Researcher: The target is a nuclear transport factor 2 family protein from Actinomycetes: MCEGSGTVSVLDELVRMETEGWQALTTPSGADYYDEHLTANAMMAFPFGVMGREEAVESLRAGDPWASFEISEPQVVELTDDSAILVYRASAQREGAPAYTAVMTSVFVREDGRWLLAFHQQSPT

The starting binder is an antibody Fv: VH: EVQLQQSGPELVRPGASMKISCKASGYTDTDFVNNWVKQSHGKNLEWIGLIDDILGFRSYNQKFKGKATLTVDKSSSTAYMELLSLTSEDSAVYYCARQIFDYYLGPYNAYWGQGTTLTVSS VL: QAVVTQESALTTSPGETVTLTCRSSTGIDDTSNYVNWVQEKPDHLFTGLIGGTSNRFPGVPARFSGSLIGDKAALTITGAQTEDEAIYFCALKRNLKKVFGGGTKLTVL

Modelled complex:
């Protein structure tokens, strides 16, 4: 059977967006994905603190690429027709290091027909 | 009883680069952030930047972008700061400070290294 | 661009209450612009006292307290002791970035 007869769920769209972001972060230029897909007022929150858009992109550009990642147990909370929250578990590993695991929360808003990341938070496990 | 031990004093020529180390010992399993601070003329403090132990995120004071590069080696509990293209204006005492996450206080500079004196002269 | 200003020096006596202040050209509040207080004793001994404007670090004597008074952050020492003679820095924190004040030299006579 042909999947996607022209209909894609919000969950499927946001999992695809998040996966593209993680795939970008496996390359040296991965921060460019976020420079293109963050809202103007986006924030990222981590145990060490909160970053606005510019700080987040700078920090991602300075970081080492991930060697591998896995997304599991994705869930979506639809807030409006143009906003939703994606929650999922991630496991990611840098070369020669133990796996990093966390529960991730990403808030997406639709602007001009495109999903953009407005907020991202990591809760390490 | 967390202790931060920095590398010793350095005398360097203009145009050179140098790397300062900051090794943590004692209890560190809740600490994720290493800050670096410059003290000029024995008093004025300037925040240089920070680096996270786990994710490797970095944030810099704009004044020090291109001057300082921060790295960590988690396996040895050591943070590093490299200073590039040194001039006499870089002569100062440099400190590392490790932020501790406290449920009520959040991150702040709780433990400081002893300082590393850098002298840039011809 | 923020300029953080502290008294250059203050003198107090053992048992007195003294208040050090910290002001920023861009403002201080309790929502996004927090202040940390750090003590410098002789031989470059730095100790964190207060984080998040008012939260005392565990192990810091109860005589130290932080507060917001109008548009200034304040470090109050209630019942100053001779060992409190030191230089006190405030640091304005917004997101991850920090700006230090010039430091207040406290003399206890």
């Amino acid at each position: 059977m042909c999947e996607g007869s022209g209909t894609v769920s919000v969950l499927d769209e946001l999992v695809r967006m998040e996966t593209e972001g993680w795939q970008a972060l496996t390359t040296p230029s991965g921060a460019d994905y976020y420079d293109e897909h963050l809202t103007a007022n986006a924030m990222m929150a981590f145990p060490f603190g909160v970053m606005g858009r510019e700080e987040a992109v700078e920090s991602l550009r300075a970081g080492d690429p991930w060697a591998s990642f896995e997304i599991s147990e994705p869930q979506v909370v639809e807030l409006t027709d143009d906003s939703a929250i994606l929650v999922y578990r991630a496991s990611a590993q840098r070369e020669g290091a133990p796996a990093y695991t966390a529960v991730m929360t990403s808030v997406f808003v639709r602007e001009d027909g495109r999903w953009l990341l407005a907020f991202h938070q990591q809760s390490p496990t | 009883e967390v202790q931060l031990q920095q590398s010793g004093p350095e005398l360097v020529r203009p145009g050179a680069s140098m790397k300062i180390s900051c090794k943590a010992s004692g209890y560190t399993d809740t600490d994720f952030v290493n800050n670096w601070v410059k003290q000029s003329h024995g008093k004025n403090l300037e925040w240089i930047g920070l680096i996270d132990d786990i994710l490797g995120f970095r944030s810099y004071n704009q004044k020090f972008k291109g001057k300082a590069t921060l790295t960590v080696d988690k396996s040895s509990s050591t943070a590093y700061m490299e200073l590039l293209s040194l001039t006499s204006e870089d002569s100062a005492v440099y400190y590392c400070a490790r932020q501790i996450f406290d449920y009520y206080l959040g991150p702040y500079n709780a433990y400081w290294g002893q300082g590393t004196t850098l002298t840039v002269s011809s | 661009q923020a300029v953080v200003t502290q008294e250059s020096a203050l003198t107090t006596s053992p048992g007195e209450t003294v208040t050090l202040t910290c002001r920023s050209s861009t403002g201080i509040d309790d929502t996004s612009n927090y202040v940390n207080w750090v003590q410098e004793k002789p031989d470059h001994l730095f100790t964190g006292l207060i984080g998040g404007t008012s939260n005392r670090f565990p192990g810091v004597p109860a005589r130290f307290s932080g507060s917001l008074i109008g548009d200034k952050a304040a470090l109050t020492i209630t019942g100053a002791q001779t060992e409190d003679e030191a230089i006190y820095f405030c640091a304005l924190k917004r997101n991850l970035k920090k700006v230090f004040g010039g430091g207040t030299k406290l003399t206890v006579l």

Where does it sit?

Modeller: On a hydrophobic target patch around Phe46, Phe48 and Tyr100, bordered by Glu55, Glu58, Asp64 and Arg94. Binder residues carry HC or LC, for heavy or light chain, and are numbered sequentially along each; unprefixed residues are the target's. All structures and binding effects here are computed predictions, not laboratory measurements.

Researcher: Each trial modifies the best design so far, the parent. Which way do HC S59T and LC L96K move binding?

Modeller: Downward, by prediction. In the parent, HC Ser59 hydrogen-bonds to Glu55, and LC Leu96 rests against Phe48, Gly49 and Met51. The variant cannot be placed reliably. Lysine may suit that nonpolar spot poorly, but neither substitution is isolated.

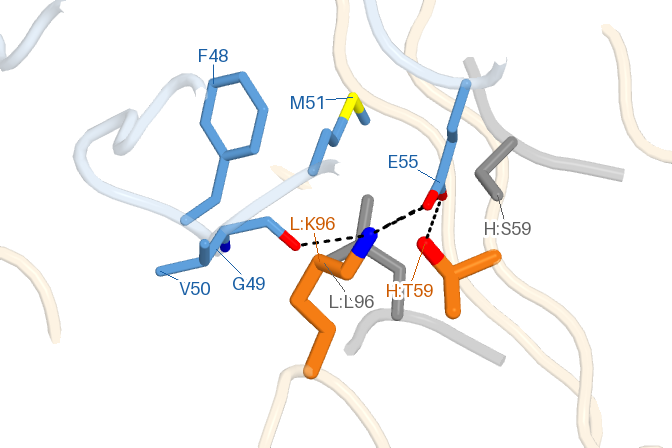
LC L96K and HC S59T near Phe48, Met51 and Glu55, with old side chains gray, new ones orange and target residues blue. Here and below, any dashes link polar atoms that lie close in one sampled model; the text follows the consensus of the predictions, so the two can differ.

Researcher: True or false: HC D52N with HC F57V weakens binding.

Modeller: True, it is predicted to weaken. HC Asp52 contacts Phe48, while HC Phe57 covers Phe46, Phe48, Met51, Ser59 and Leu60. The new contacts are uncertain, though valine may be too short for that surface.

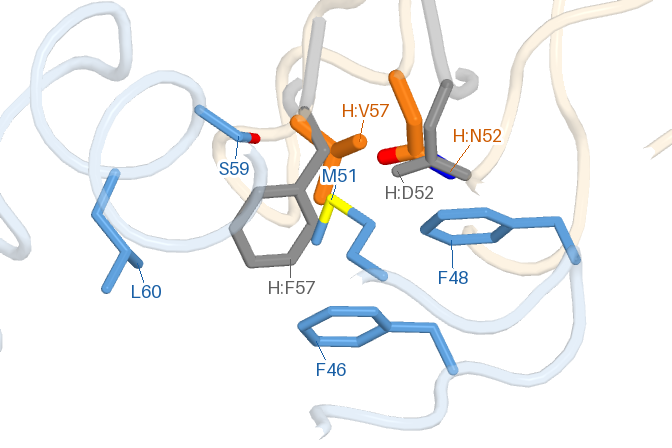
HC F57V and HC D52N near Phe46, Phe48 and Met51.

Researcher: Is HC D52Y with HC F57L favourable?

Modeller: Yes, predicted favourable, and this becomes the parent. HC Tyr52 reaches Pro47 as well as Phe48, and HC Leu57 keeps Phe46, Phe48 and Ser59. Elsewhere, HC Arg58 gains a salt bridge with Asp64, LC Lys93 hydrogen-bonds to the Phe48 backbone, and the LC Leu96 backbone bonds to Glu55. A ring plausibly suits this hydrophobic patch better than a carboxylate, though credit belongs to the pair.

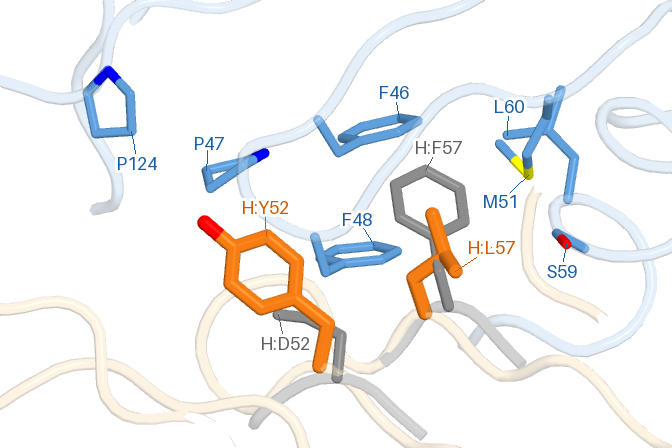
HC F57L and HC D52Y near Phe46, Pro47 and Phe48.

Researcher: In what direction, if any, do HC L55F and LC L96P move binding?

Modeller: Sharply downward in the prediction, with no dependable placement. HC Leu55 fits against Phe46, Trp66 and Tyr100, where phenylalanine may be too bulky. Proline lacks an amide hydrogen, so it probably breaks the LC Leu96 backbone bond to Glu55.

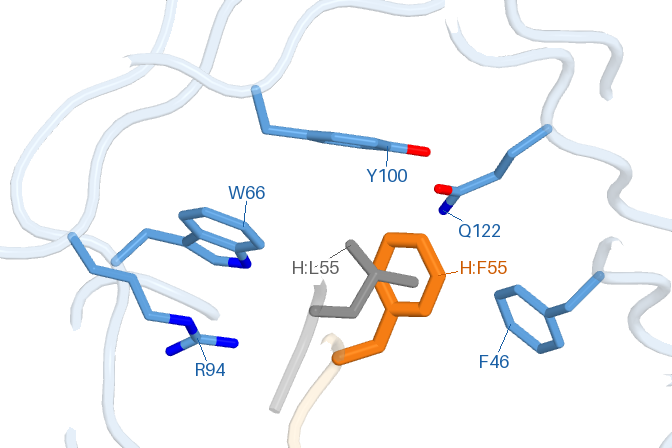
HC L55F near Phe46, Trp66 and Tyr100.

Researcher: True or false: LC N95G makes a weaker binder.

Modeller: False, it is predicted stronger and carries forward. LC Asn95 lies against Val50, whereas glycine only grazes Val50 and Glu55. HC Tyr52 also loses Pro47, and the HC Arg58 backbone loses a hydrogen bond to Ser59. These contacts don't explain the gain; perhaps glycine relaxes the loop.

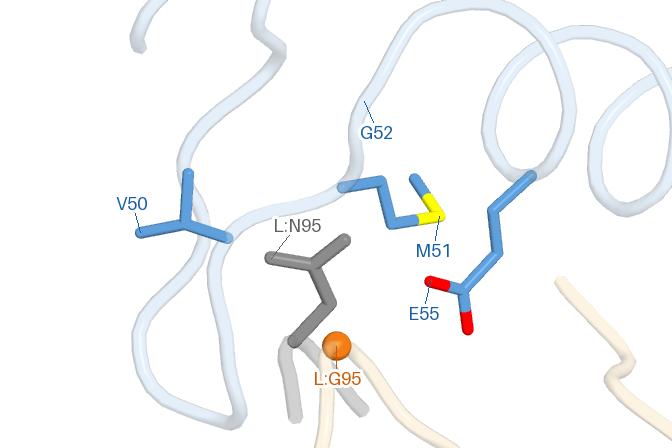
LC N95G near Val50 and Glu55.

Researcher: Would HC G56W with LC G95N be favourable?

Modeller: No, unfavourable as modelled. Both glycines only skim the target, while HC Trp56 leans on Asp64 and Arg94, and LC Asn95 meets Val50 and hydrogen-bonds to Glu55. Added contact need not help. Undoing the previous substitution may contribute, leaving tryptophan's role unclear.

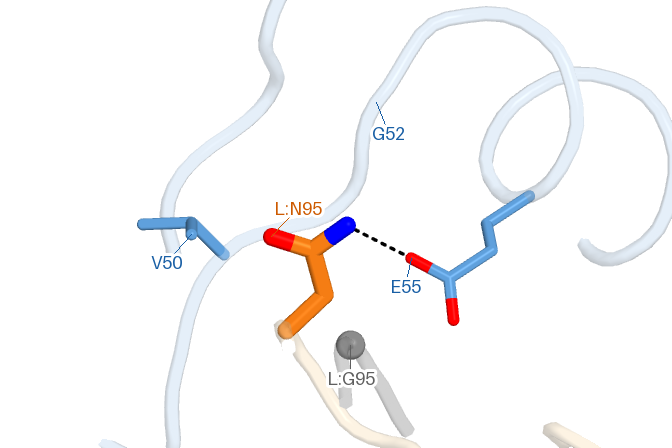
LC G95N near Val50, Gly52 and Glu55.

Researcher: Where do HC D53E and LC L96M take binding?

Modeller: Downward, the prediction says. HC Asp53 has no steady contact, and glutamate merely brushes Arg94. LC Met96 trades Gly49 for Phe46 and keeps the backbone bond to Glu55. The contacts offer no clear cause.

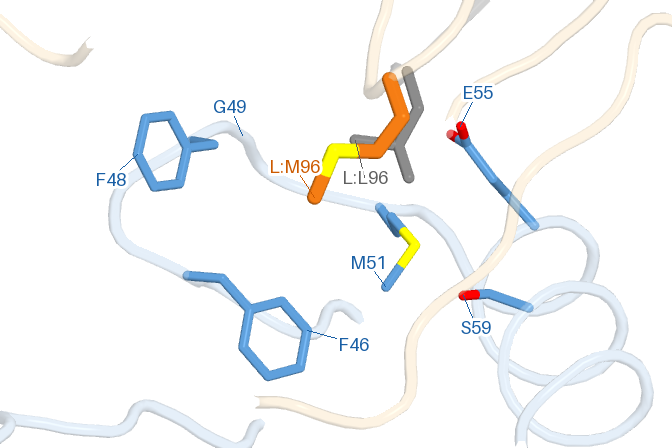
LC L96M near Phe46, Phe48, Met51 and Glu55.

Researcher: True or false: HC L105R with LC L96A weakens binding.

Modeller: False, predicted binding strengthens, giving a new parent. Neither residue at HC 105 steadily touches the target. LC Ala96 gives up Gly49 and Met51 but keeps Phe48 and the backbone bond to Glu55, while HC Tyr52 regains Pro47. A small side chain may let the loops settle, although either substitution could be responsible.

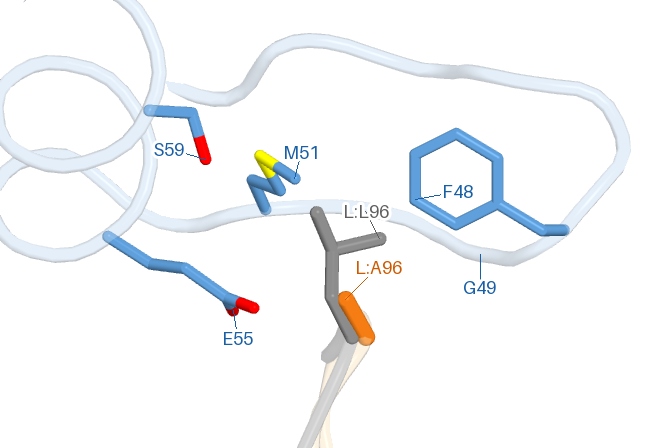
LC L96A near Phe48, Met51 and Glu55.

Researcher: Is HC Q99Y a favourable substitution?

Modeller: No, it is predicted unfavourable. HC Gln99 lightly touches Pro47 and Phe48; tyrosine holds neither, and HC Ile54 loses Pro124. Despite new contacts elsewhere with Gln122 and Ala62, the ring may shift the loops unhelpfully.

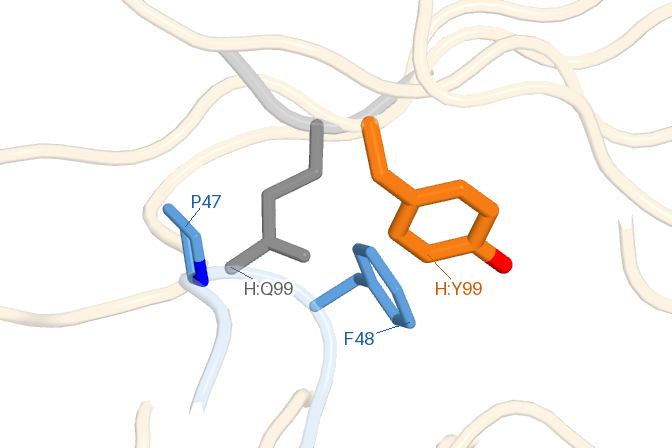
HC Q99Y near Pro47 and Phe48.

Researcher: Which way does binding go with HC R58K and HC Q99W?

Modeller: Downward, as computed. The salt bridge from HC Arg58 to Asp64 disappears, with lysine just skirting Ser59 and Ala62. HC Trp99, like tyrosine, finds no lasting contact. Lysine's shorter reach and tryptophan's bulk are both plausible causes.

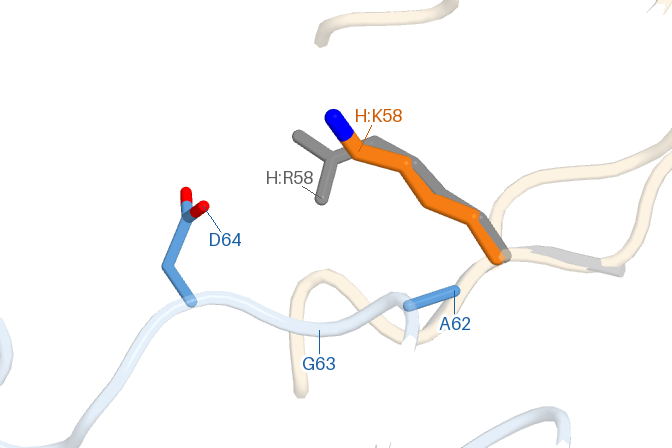
HC R58K near Ala62, Gly63 and Asp64.

Researcher: True or false: HC Y52M with LC K93F gives a weaker binder.

Modeller: True, far weaker by prediction. HC Met52 still meets Pro47 and Phe48, but LC Phe93 cannot make lysine's hydrogen bond to the Phe48 backbone. HC Leu55 also loses Phe46, and HC Phe101 loses Pro47. The missing bond may help position the surrounding loops.

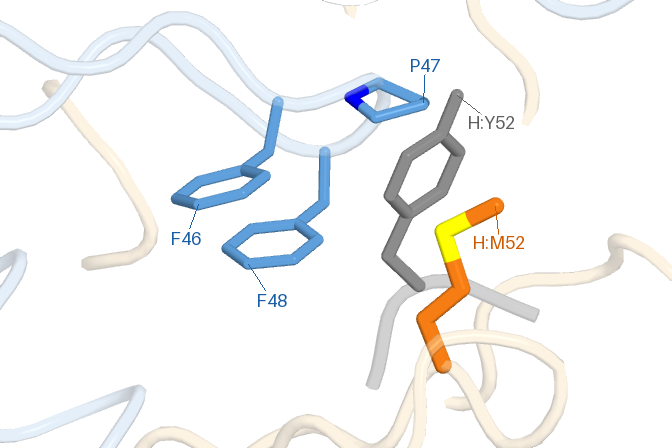
HC Y52M near Phe46, Pro47 and Phe48.

Researcher: Does HC F101P with LC K93G favour binding?

Modeller: No, it is predicted to be strongly unfavourable. HC Phe101 sits against Pro47 and LC Lys93 bonds to the Phe48 backbone; neither replacement engages the target steadily. That again suggests the lysine matters, though it is not changed alone.

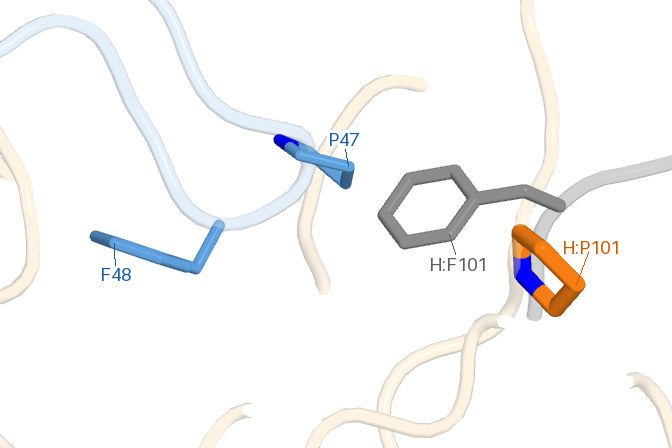
HC F101P near Pro47 and Phe48.

Researcher: In what direction do HC V33Y and HC Y52I move binding?

Modeller: Steeply downward in the model. HC Val33 contacts Phe48, whereas tyrosine there hardly reaches Pro47. HC Ile52 keeps Phe48 but loses Pro47. Moving the ring between these positions apparently spoils the fit.

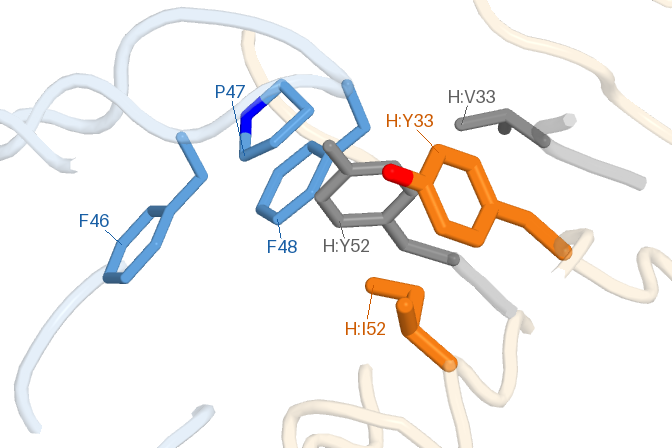
HC Y52I and HC V33Y near Phe46, Pro47 and Phe48.

Researcher: True or false: HC I54P with HC L55I weakens binding.

Modeller: False, it is expected to strengthen, and both are kept. HC Pro54 retains Tyr100 and releases Pro124. HC Ile55 keeps Phe46, Tyr100 and the backbone bond to Arg94, and adds Trp66, while HC Arg58 gains a hydrogen bond to the Ala62 backbone. Proline may stiffen the loop, and isoleucine's branching may fit these aromatics better.

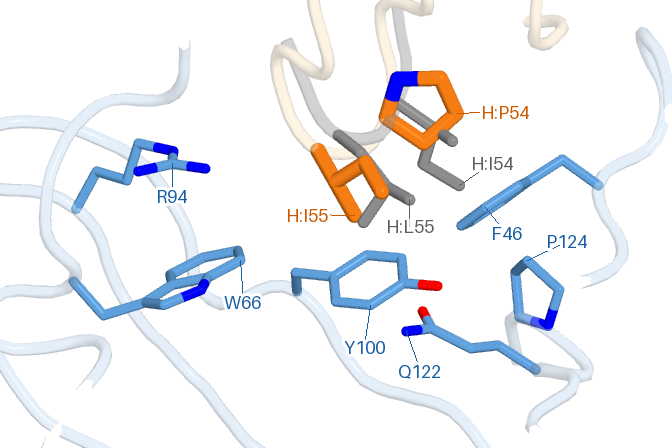
HC L55I and HC I54P near Phe46, Trp66, Tyr100 and Pro124.

Researcher: Is HC D31E with HC L57R favourable?

Modeller: No, predicted binding is much worse. HC 31 stays marginal, grazing Pro47 as well as Pro124. HC Arg57 hydrogen-bonds to Ser59 but loses leucine's contact with Phe46, and HC Ile55 loses Trp66. Charge in the hydrophobic patch seems the likelier culprit, though it isn't isolated.

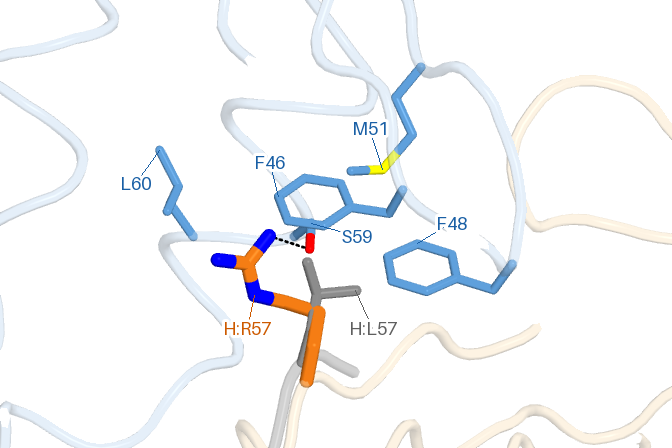
HC L57R near Phe46, Phe48 and Ser59.

Researcher: Which design is best overall?

Modeller: The one carrying HC D52Y, I54P, L55I, F57L and L105R with LC N95G and L96A. It is predicted to bind far better than the start, with a confidently modelled interface: VH: EVQLQQSGPELVRPGASMKISCKASGYTDTDFVNNWVKQSHGKNLEWIGLIYDPIGLRSYNQKFKGKATLTVDKSSSTAYMELLSLTSEDSAVYYCARQIFDYYRGPYNAYWGQGTTLTVSS VL: QAVVTQESALTTSPGETVTLTCRSSTGIDDTSNYVNWVQEKPDHLFTGLIGGTSNRFPGVPARFSGSLIGDKAALTITGAQTEDEAIYFCALKRGAKKVFGGGTKLTVL

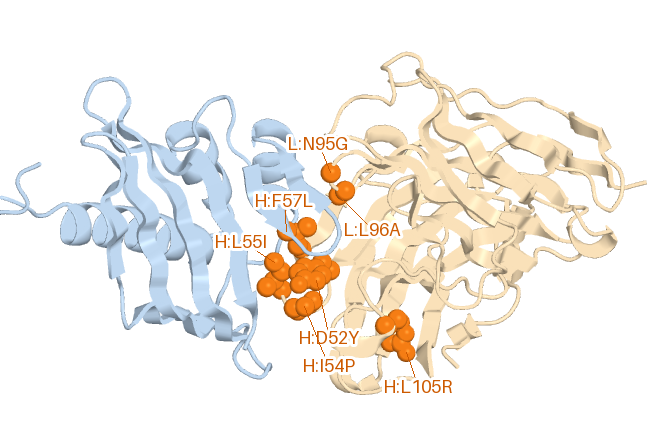
The final complex, with the target pale blue, the binder pale orange and side chains that differ from the start as orange spheres.

Researcher: What does this target want from a binder?

Modeller: The predictions favour hydrophobic cover over Phe46, Pro47 and Phe48, from aromatic HC Tyr52 and HC Phe101 and aliphatic HC Val33 and HC Leu57. HC Pro54 and HC Ile55 extend it toward Tyr100 and Trp66.

Around that core, they favour polar anchors: LC Lys93 to the Phe48 backbone, HC Arg58 to Asp64, and the LC 96 backbone to Glu55. HC Lys65 and LC Lys97 form salt bridges with Glu58, though neither is varied. Small residues suit LC 95 and LC 96.

Most substitutions come in pairs, so individual blame is tentative. Still, the predictions favour avoiding charge at HC 57, large rings at HC 33, HC 55 and HC 99, lysine or proline at LC 96, and the loss of LC Lys93.